# Nanobody designs against a DUF5666 domain-containing protein

The target was a DUF5666 domain-containing protein from unclassified candidate division NC10.

Target sequence: MQTSRQVMGMVTSVDLEAGHVRVKEDDASFCTLCCGGETHIFGEEEPLVLGGLQPGDYVRSECVTAEDGRLVASKIVLLRPAWRILESPEM

Starting nanobody, numbered sequentially along the chain: QVQLVESGGGLVQPGGSLRLSCAASGFTISSGYLNWYRQVPGQGLEWVTSILYNGRRRYADSVKGRFTVSRDNPKSTVSLQMNSLKPEDTGVYYCMALQFDDEITYHWGQGTQVTVSS

Predicted structure:
Amino acid sequence: MQTSRQVMGMVTSVDLEAGHVRVKEDDASFCTLCCGGETHIFGEEEPLVLGGLQPGDYVRSECVTAEDGRLVASKIVLLRPAWRILESPEM
Amino acid sequence: QVQLVESGGGLVQPGGSLRLSCAASGFTISSGYLNWYRQVPGQGLEWVTSILYNGRRRYADSVKGRFTVSRDNPKSTVSLQMNSLKPEDTGVYYCMALQFDDEITYHWGQGTQVTVSS
């Protein structure tokens, strides 16, 4: 098995059928988190399912690189929900 | 080119109703967050309501129970039904679409005036 990696950034898309979460990291690079039944997702107050994540959510994820090069997420923590951006927009 | 155009503003008496519309072109409204803001003269911009990416609606405390936001994806429109209007609801109402793709993009309309006065 594989190197572990922490990913931190803003969710840009969620593909529920593929189990993929695309993240824009702080350095403006992108990665795709592959999520499955063993991926634990933590919201602000309670656990989430994958469908509870949405574009604009700021997250931190613990991942491992699979043998085929994919990032497999074991844990995703919602640090700031997207709707907080909406209530204080930049003009 | 993304454009948002508000309409439906006007003068109404306290207790009355108005329905604002926001016509979107150049993007798919189901792929972003759809929002209404208002600006009262001499004050800053106030968030009024949003339709979140998952369809959930959020409202400012000052308008809960009186305002309803909705969208019609085939018509590319977002609507704001405003009931039980008060003088303090007077202002310029702006539609805003927030999109997340490779960039974070804010699209603002030009606004429509709502005046609540007897």

All structures and binding effects here are computational predictions that only experiments could confirm.

## CDR3 and its neighbours

The first design combined R57I in CDR2 with E103D in CDR3, and it ranked about level with the starting nanobody. Neither original side chain had a steady contact with the target. I57 made none either, and D103 only grazed target K24. Binder L98 lost its packing against target L86, with no evident cost. The starting sequence remained the running best.

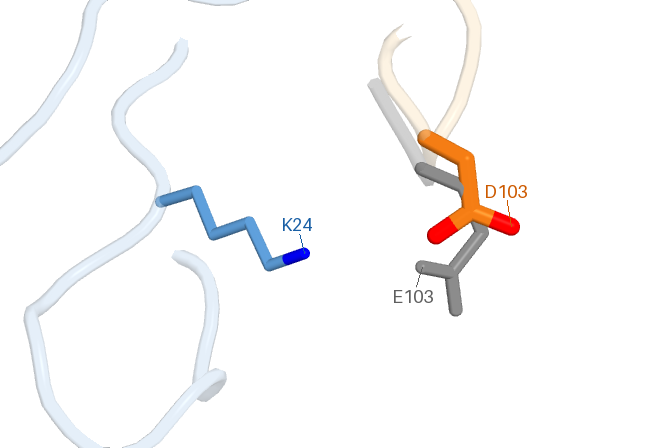
E103D near target K24, with the old side chain in gray, the new one in orange and target residues in blue. Here and below, any dashes link polar atoms that lie close in one sampled model; the text counts only contacts that most of the models share.

L98F with E103Q scored below the running best. Binder L98 had rested on target L86, part of a helix, whereas E103 had no regular partner. The variant could not be placed confidently on the target, so its contacts were unknown. A rigid phenyl ring may have fitted poorly where leucine sat, although the lost charge at 103 could also have mattered.

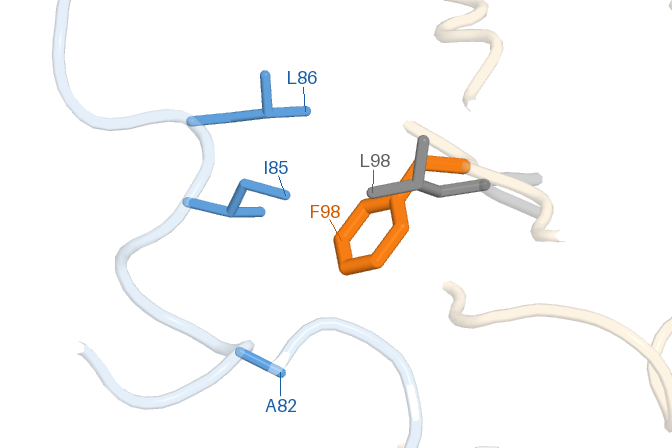
L98F with target A82, I85 and L86.

Y33W in CDR1, paired with M96Y in CDR3, also ranked lower. Binder Y33 had packed against target Q54, P55 and L86 and hydrogen-bonded to the P55 backbone, while M96 just brushed target P89. No reliable binding mode emerged. Both replacements were bulkier, so crowding was a plausible cause, and tryptophan may have been unable to reproduce the hydrogen bond.

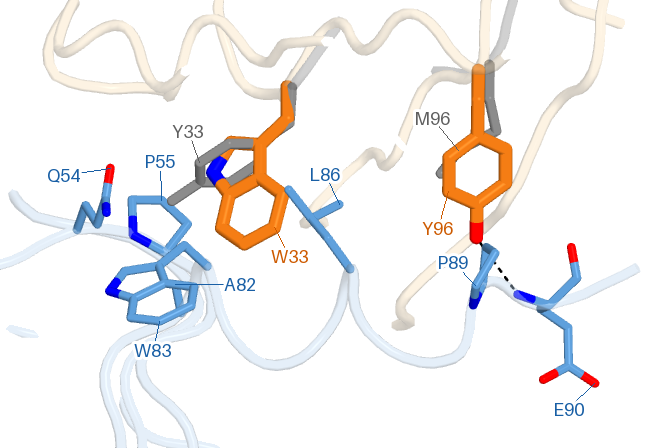
Y33W and M96Y among target Q54, P55, L86 and P89.

The triple substitution Y33T, L98R and F100W was predicted to destabilize the complex greatly, and it left the nanobody's position uncertain. Threonine was probably too short to bridge target P55 and L86 as tyrosine had, and arginine brought a charge to the nonpolar contact with L86. Binder F100, which had covered target M10, P55 and G56, also grew larger. Any of these could have contributed.

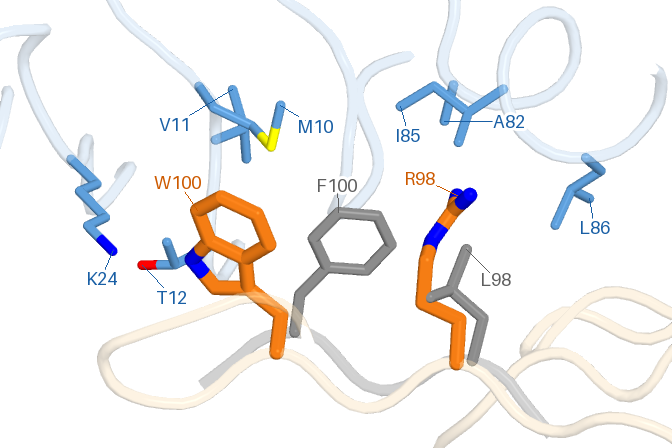
F100W and L98R laid onto the earlier design's pose, near target M10, T12, I85 and L86.

## The surface around target P55 and W83

A design carrying Y33H, Y53I and I104P scored above the starting sequence. Binder H33 kept the hydrogen bond to the target P55 backbone and the packing on Q54 and L86, and it traded side-chain packing on P55 for A82. I53 still lay against P55 but no longer against Q54, and P104 had less contact with target M10 than isoleucine had. Meanwhile, binder E103 gained a salt bridge to target K24.

Histidine perhaps suited position 33 because it offered a hydrogen-bonding ring in less space, and proline may have shaped CDR3 to bring E103 toward the lysine. The individual effects could not be separated, and all three substitutions were carried into the new running best.

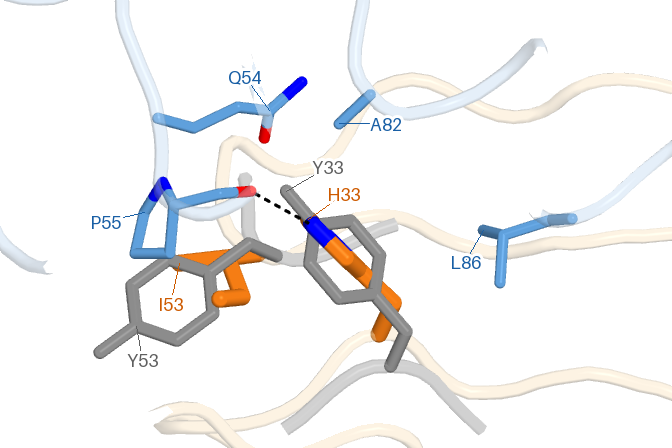
Y33H and Y53I beside target Q54, P55, A82 and L86.

S50V, R58H, F100W and Y106M together ranked below that design. Binder V50 made fuller contact with target L86 than serine had, and W100 added target T12 to its partners. H58 packed against and hydrogen-bonded to target W83, but arginine's salt bridge to E87 was gone. M106 gave up a faint contact with target I85.

Elsewhere, binder W47 reached target W83 and binder N54 hydrogen-bonded to the target G51 backbone, while H33 lost A82 and L86 and L52 lost W83. The new contacts apparently did not make up for the salt bridge and the original helix packing.

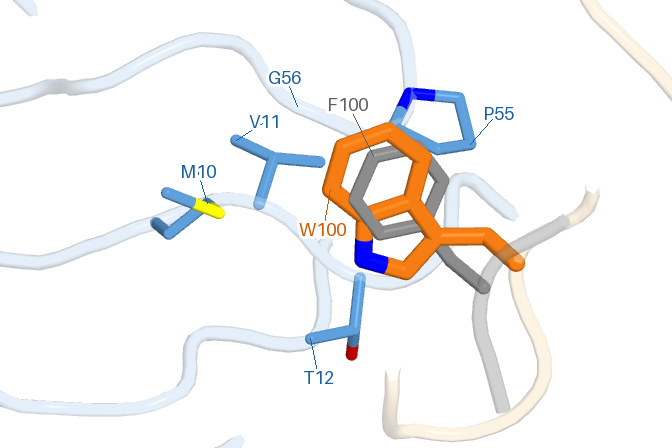
F100W against target M10, T12, P55 and G56.

With L52F, R58G, L98D and P104L, the design scored far below the running best and had no dependable docked position. Binder L52 had packed on target Q54 and W83, R58 had engaged W83 and E87, and L98 had touched L86. Glycine removed the arginine side chain outright, and aspartate put a charge next to a leucine. Both seemed likelier causes than the change at 104, which had only skimmed target M10.

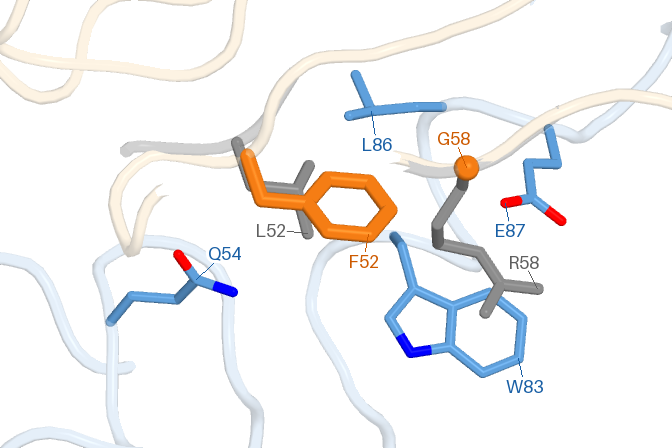
L52F and R58G laid onto the earlier design's pose, with target Q54, W83, L86 and E87.

## CDR2 and the CDR3 contacts near target M10

The combination of S50K, N54T, E103R and Y106A ranked much lower too. The model found no convincing arrangement, leaving only the old contacts to reason from. Binder N54 had hydrogen-bonded to target Q54 through both backbone and side chain, which threonine might not have matched. R103 replaced the acidic partner of target K24 with a like charge, and K50 introduced a long, charged chain near target L86. Y106 had made only a marginal contact with target I85.

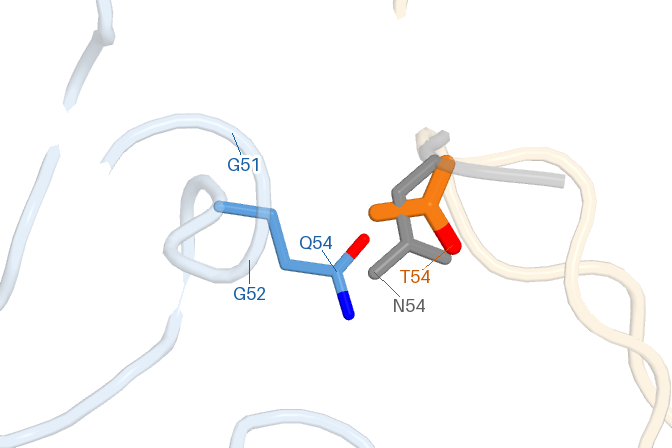
N54T laid onto the earlier design's pose, near target G51, G52 and Q54.

N54E, R58L, D102I and P104D were together predicted to be strongly destabilizing. Binder R58 had formed a salt bridge with target E87, and D102 another with target R22, and neither hydrophobic replacement could do so. Glutamate might also have disturbed the hydrogen bonds to target Q54, while D104 placed a charge near the nonpolar M10. Without a trustworthy complex, these remained inferences.

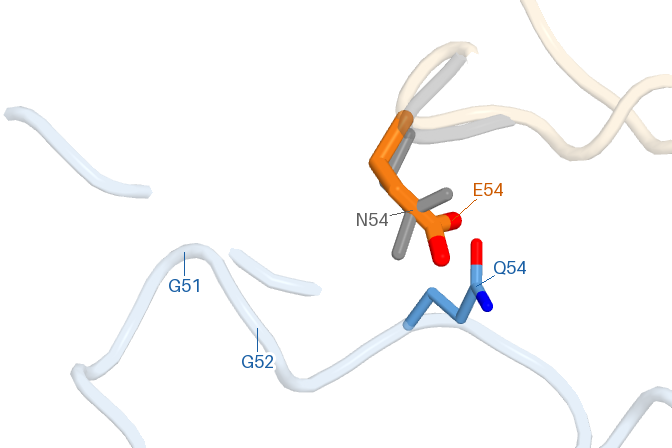
N54E laid onto the earlier design's pose, alongside target G51, G52 and Q54.

L52I plus F100I fell far below the running best in the ranking. Both positions stayed hydrophobic, yet the nanobody was no longer confidently placed, which suggested that shape mattered at one or both. Isoleucine branches closer to the backbone than leucine and may have met target Q54 and W83 differently. At 100, it lacked the flat ring that had spread over target M10, P55 and G56.

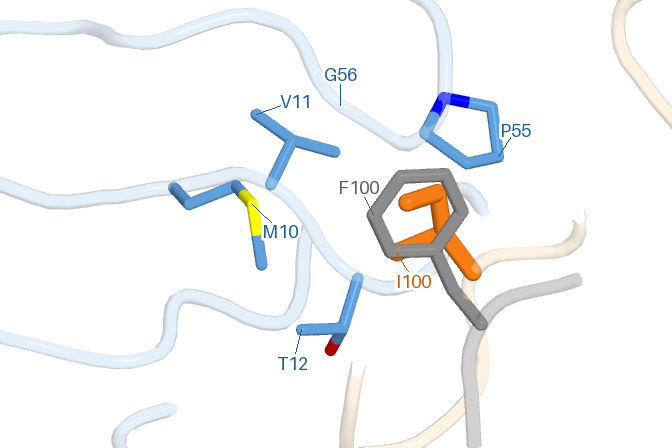
F100I with target M10, P55 and G56.

The design with N54T, R58L, P104W and Y106I likewise scored far lower, with no well-defined binding mode. It again altered the asparagine that held target Q54 and removed the charge that paired with E87. Binder positions 104 and 106 had only grazed target M10 and I85, so they had little contact to lose, though a tryptophan could have crowded the loop.

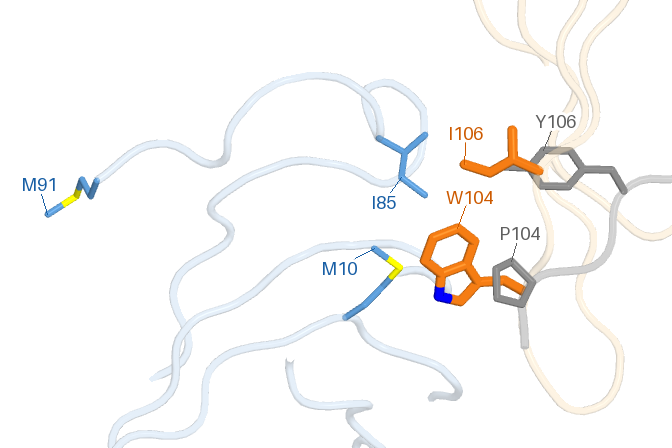
P104W and Y106I near target M10, I85 and M91.

## The target helix around I85

S31N, N35G, E103D and Y106R were jointly predicted to stabilize the complex. Binder R106 hydrogen-bonded to the backbone of target I85, which tyrosine had scarcely reached. D103 preserved the salt bridge to target K24, and P104 settled more fully onto target M10. Position 31 had no steady contact before or after, and G35 gave up asparagine's packing on target L86.

Arginine's long reach and hydrogen-bond donors suited a backbone carbonyl near the end of a helix, making it a plausible contributor, although it was never tested alone. All four substitutions entered the running best.

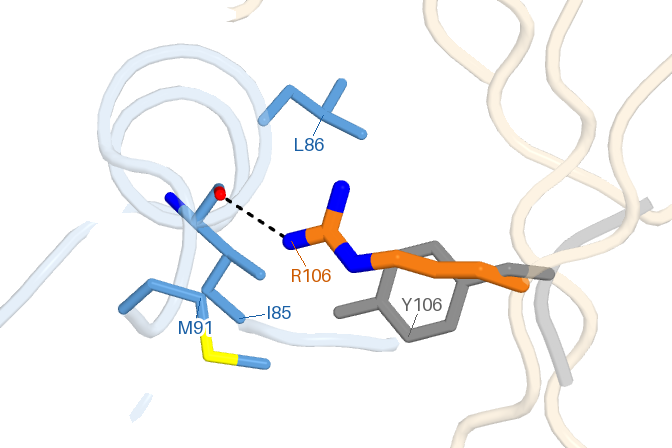
Y106R beside target I85, L86 and M91.

Adding S50L, I53D and R58N dropped the design far down the ranking, and its placement on the target was unresolved. Asparagine had neither the charge nor the length that let binder R58 pair with target E87 while lying against W83. Aspartate replaced a nonpolar contact with target P55, and leucine may have been too large where S50 had just cleared target L86.

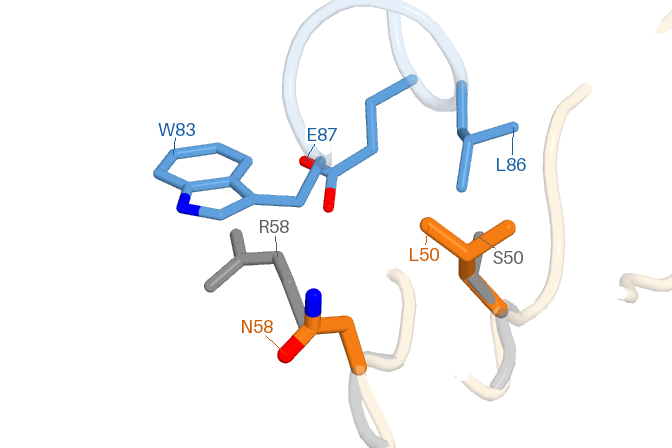
R58N and S50L laid onto the earlier design's pose, with target W83, L86 and E87.

Q99T with P104M ranked higher than the running best. Neither glutamine nor threonine at 99 touched the target steadily. M104 kept the contact with target M10 and extended to I85, and binder L98 now packed on I85 as well. Flexible, nonpolar methionine appeared well suited to joining the strand and helix surfaces, though T99 might have helped through the loop's shape. Both were kept in the running best.

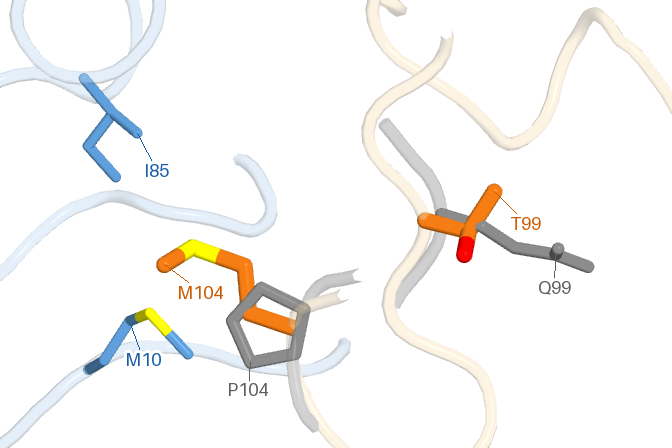
P104M and Q99T near target M10 and I85.

## CDR3 between target K24 and E90

L98I, F100W, D103Y and R106Y were predicted to destabilize the complex. Binder I98 held target L86 but lost I85, and W100 exchanged target M10 for T12 while staying on P55 and G56. Y103 lost the salt bridge to target K24. In the running best, R106 had by then added a salt bridge with target E90 to its I85 hydrogen bond, whereas Y106 only packed against P89 and E90.

Binder L52 gained target L86 and W108 gained P89, while R58 lost its packing on E87. The extra packing seemed a poor exchange for the lost polar interactions.

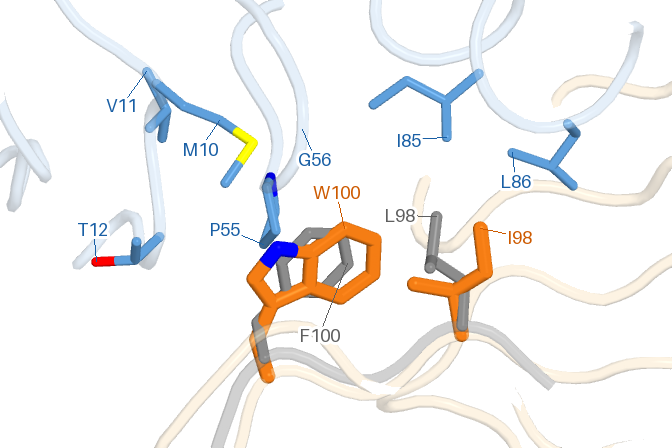
F100W and L98I among target M10, T12, P55, I85 and L86.

A design with I53L, R58W, F100I and D103I scored far below the running best and yielded no credible complex. W58 and I103 could not form the salt bridges to target E87 and K24, and I100 again removed the ring over M10, P55 and G56. Leucine was the mildest change, at the contact with target P55, but its effect could not be singled out.

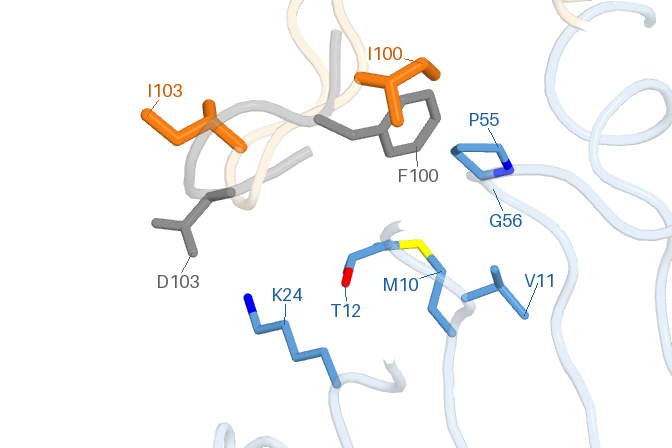
F100I and D103I with target M10, K24, P55 and G56.

## What this target wants from a binder

The best design overall was the one that added Q99T and P104M to the previously retained S31N, Y33H, N35G, Y53I, E103D and Y106R. It ranked far above the start, with a confidently predicted interface.

Final sequence: QVQLVESGGGLVQPGGSLRLSCAASGFTISNGHLGWYRQVPGQGLEWVTSILINGRRRYADSVKGRFTVSRDNPKSTVSLQMNSLKPEDTGVYYCMALTFDDDMTRHWGQGTQVTVSS

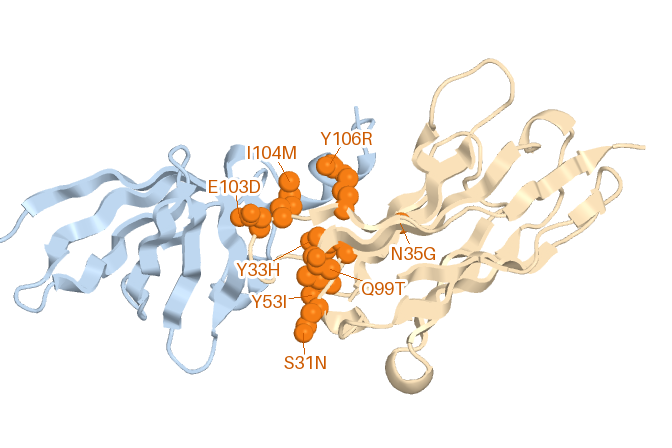
The whole final complex, with the target in pale blue, the binder in pale orange and side chains that differ from the start as orange spheres.

The predictions favored well-fitted nonpolar side chains over the target's helix and neighbouring strand. Binder L52 lay on target W83, M96 on L86, L98 on I85 and L86, and M104 on M10 and I85. F100 covered target M10, P55 and G56, with I53 also on P55. A compact histidine at 33 linked target Q54, A82 and L86 while hydrogen-bonding to the P55 backbone. Binder N54 held target Q54, and in the framework Y37 hydrogen-bonded to the L86 backbone and W47 packed on E87.

Around this packing, the predictions favored complementary charges: binder R58 for target E87, an aspartate or glutamate at 103 for K24, and R106 for E90 and the I85 backbone.

They disfavored losing those charges, putting charges against target L86 or P55, and enlarging binder S50. Every design that replaced binder L52, N54, R58, L98 or F100 ranked lower, even when the replacement was chemically similar. Because substitutions always came in groups, these preferences were patterns across designs, and the effect of each single residue remained untested.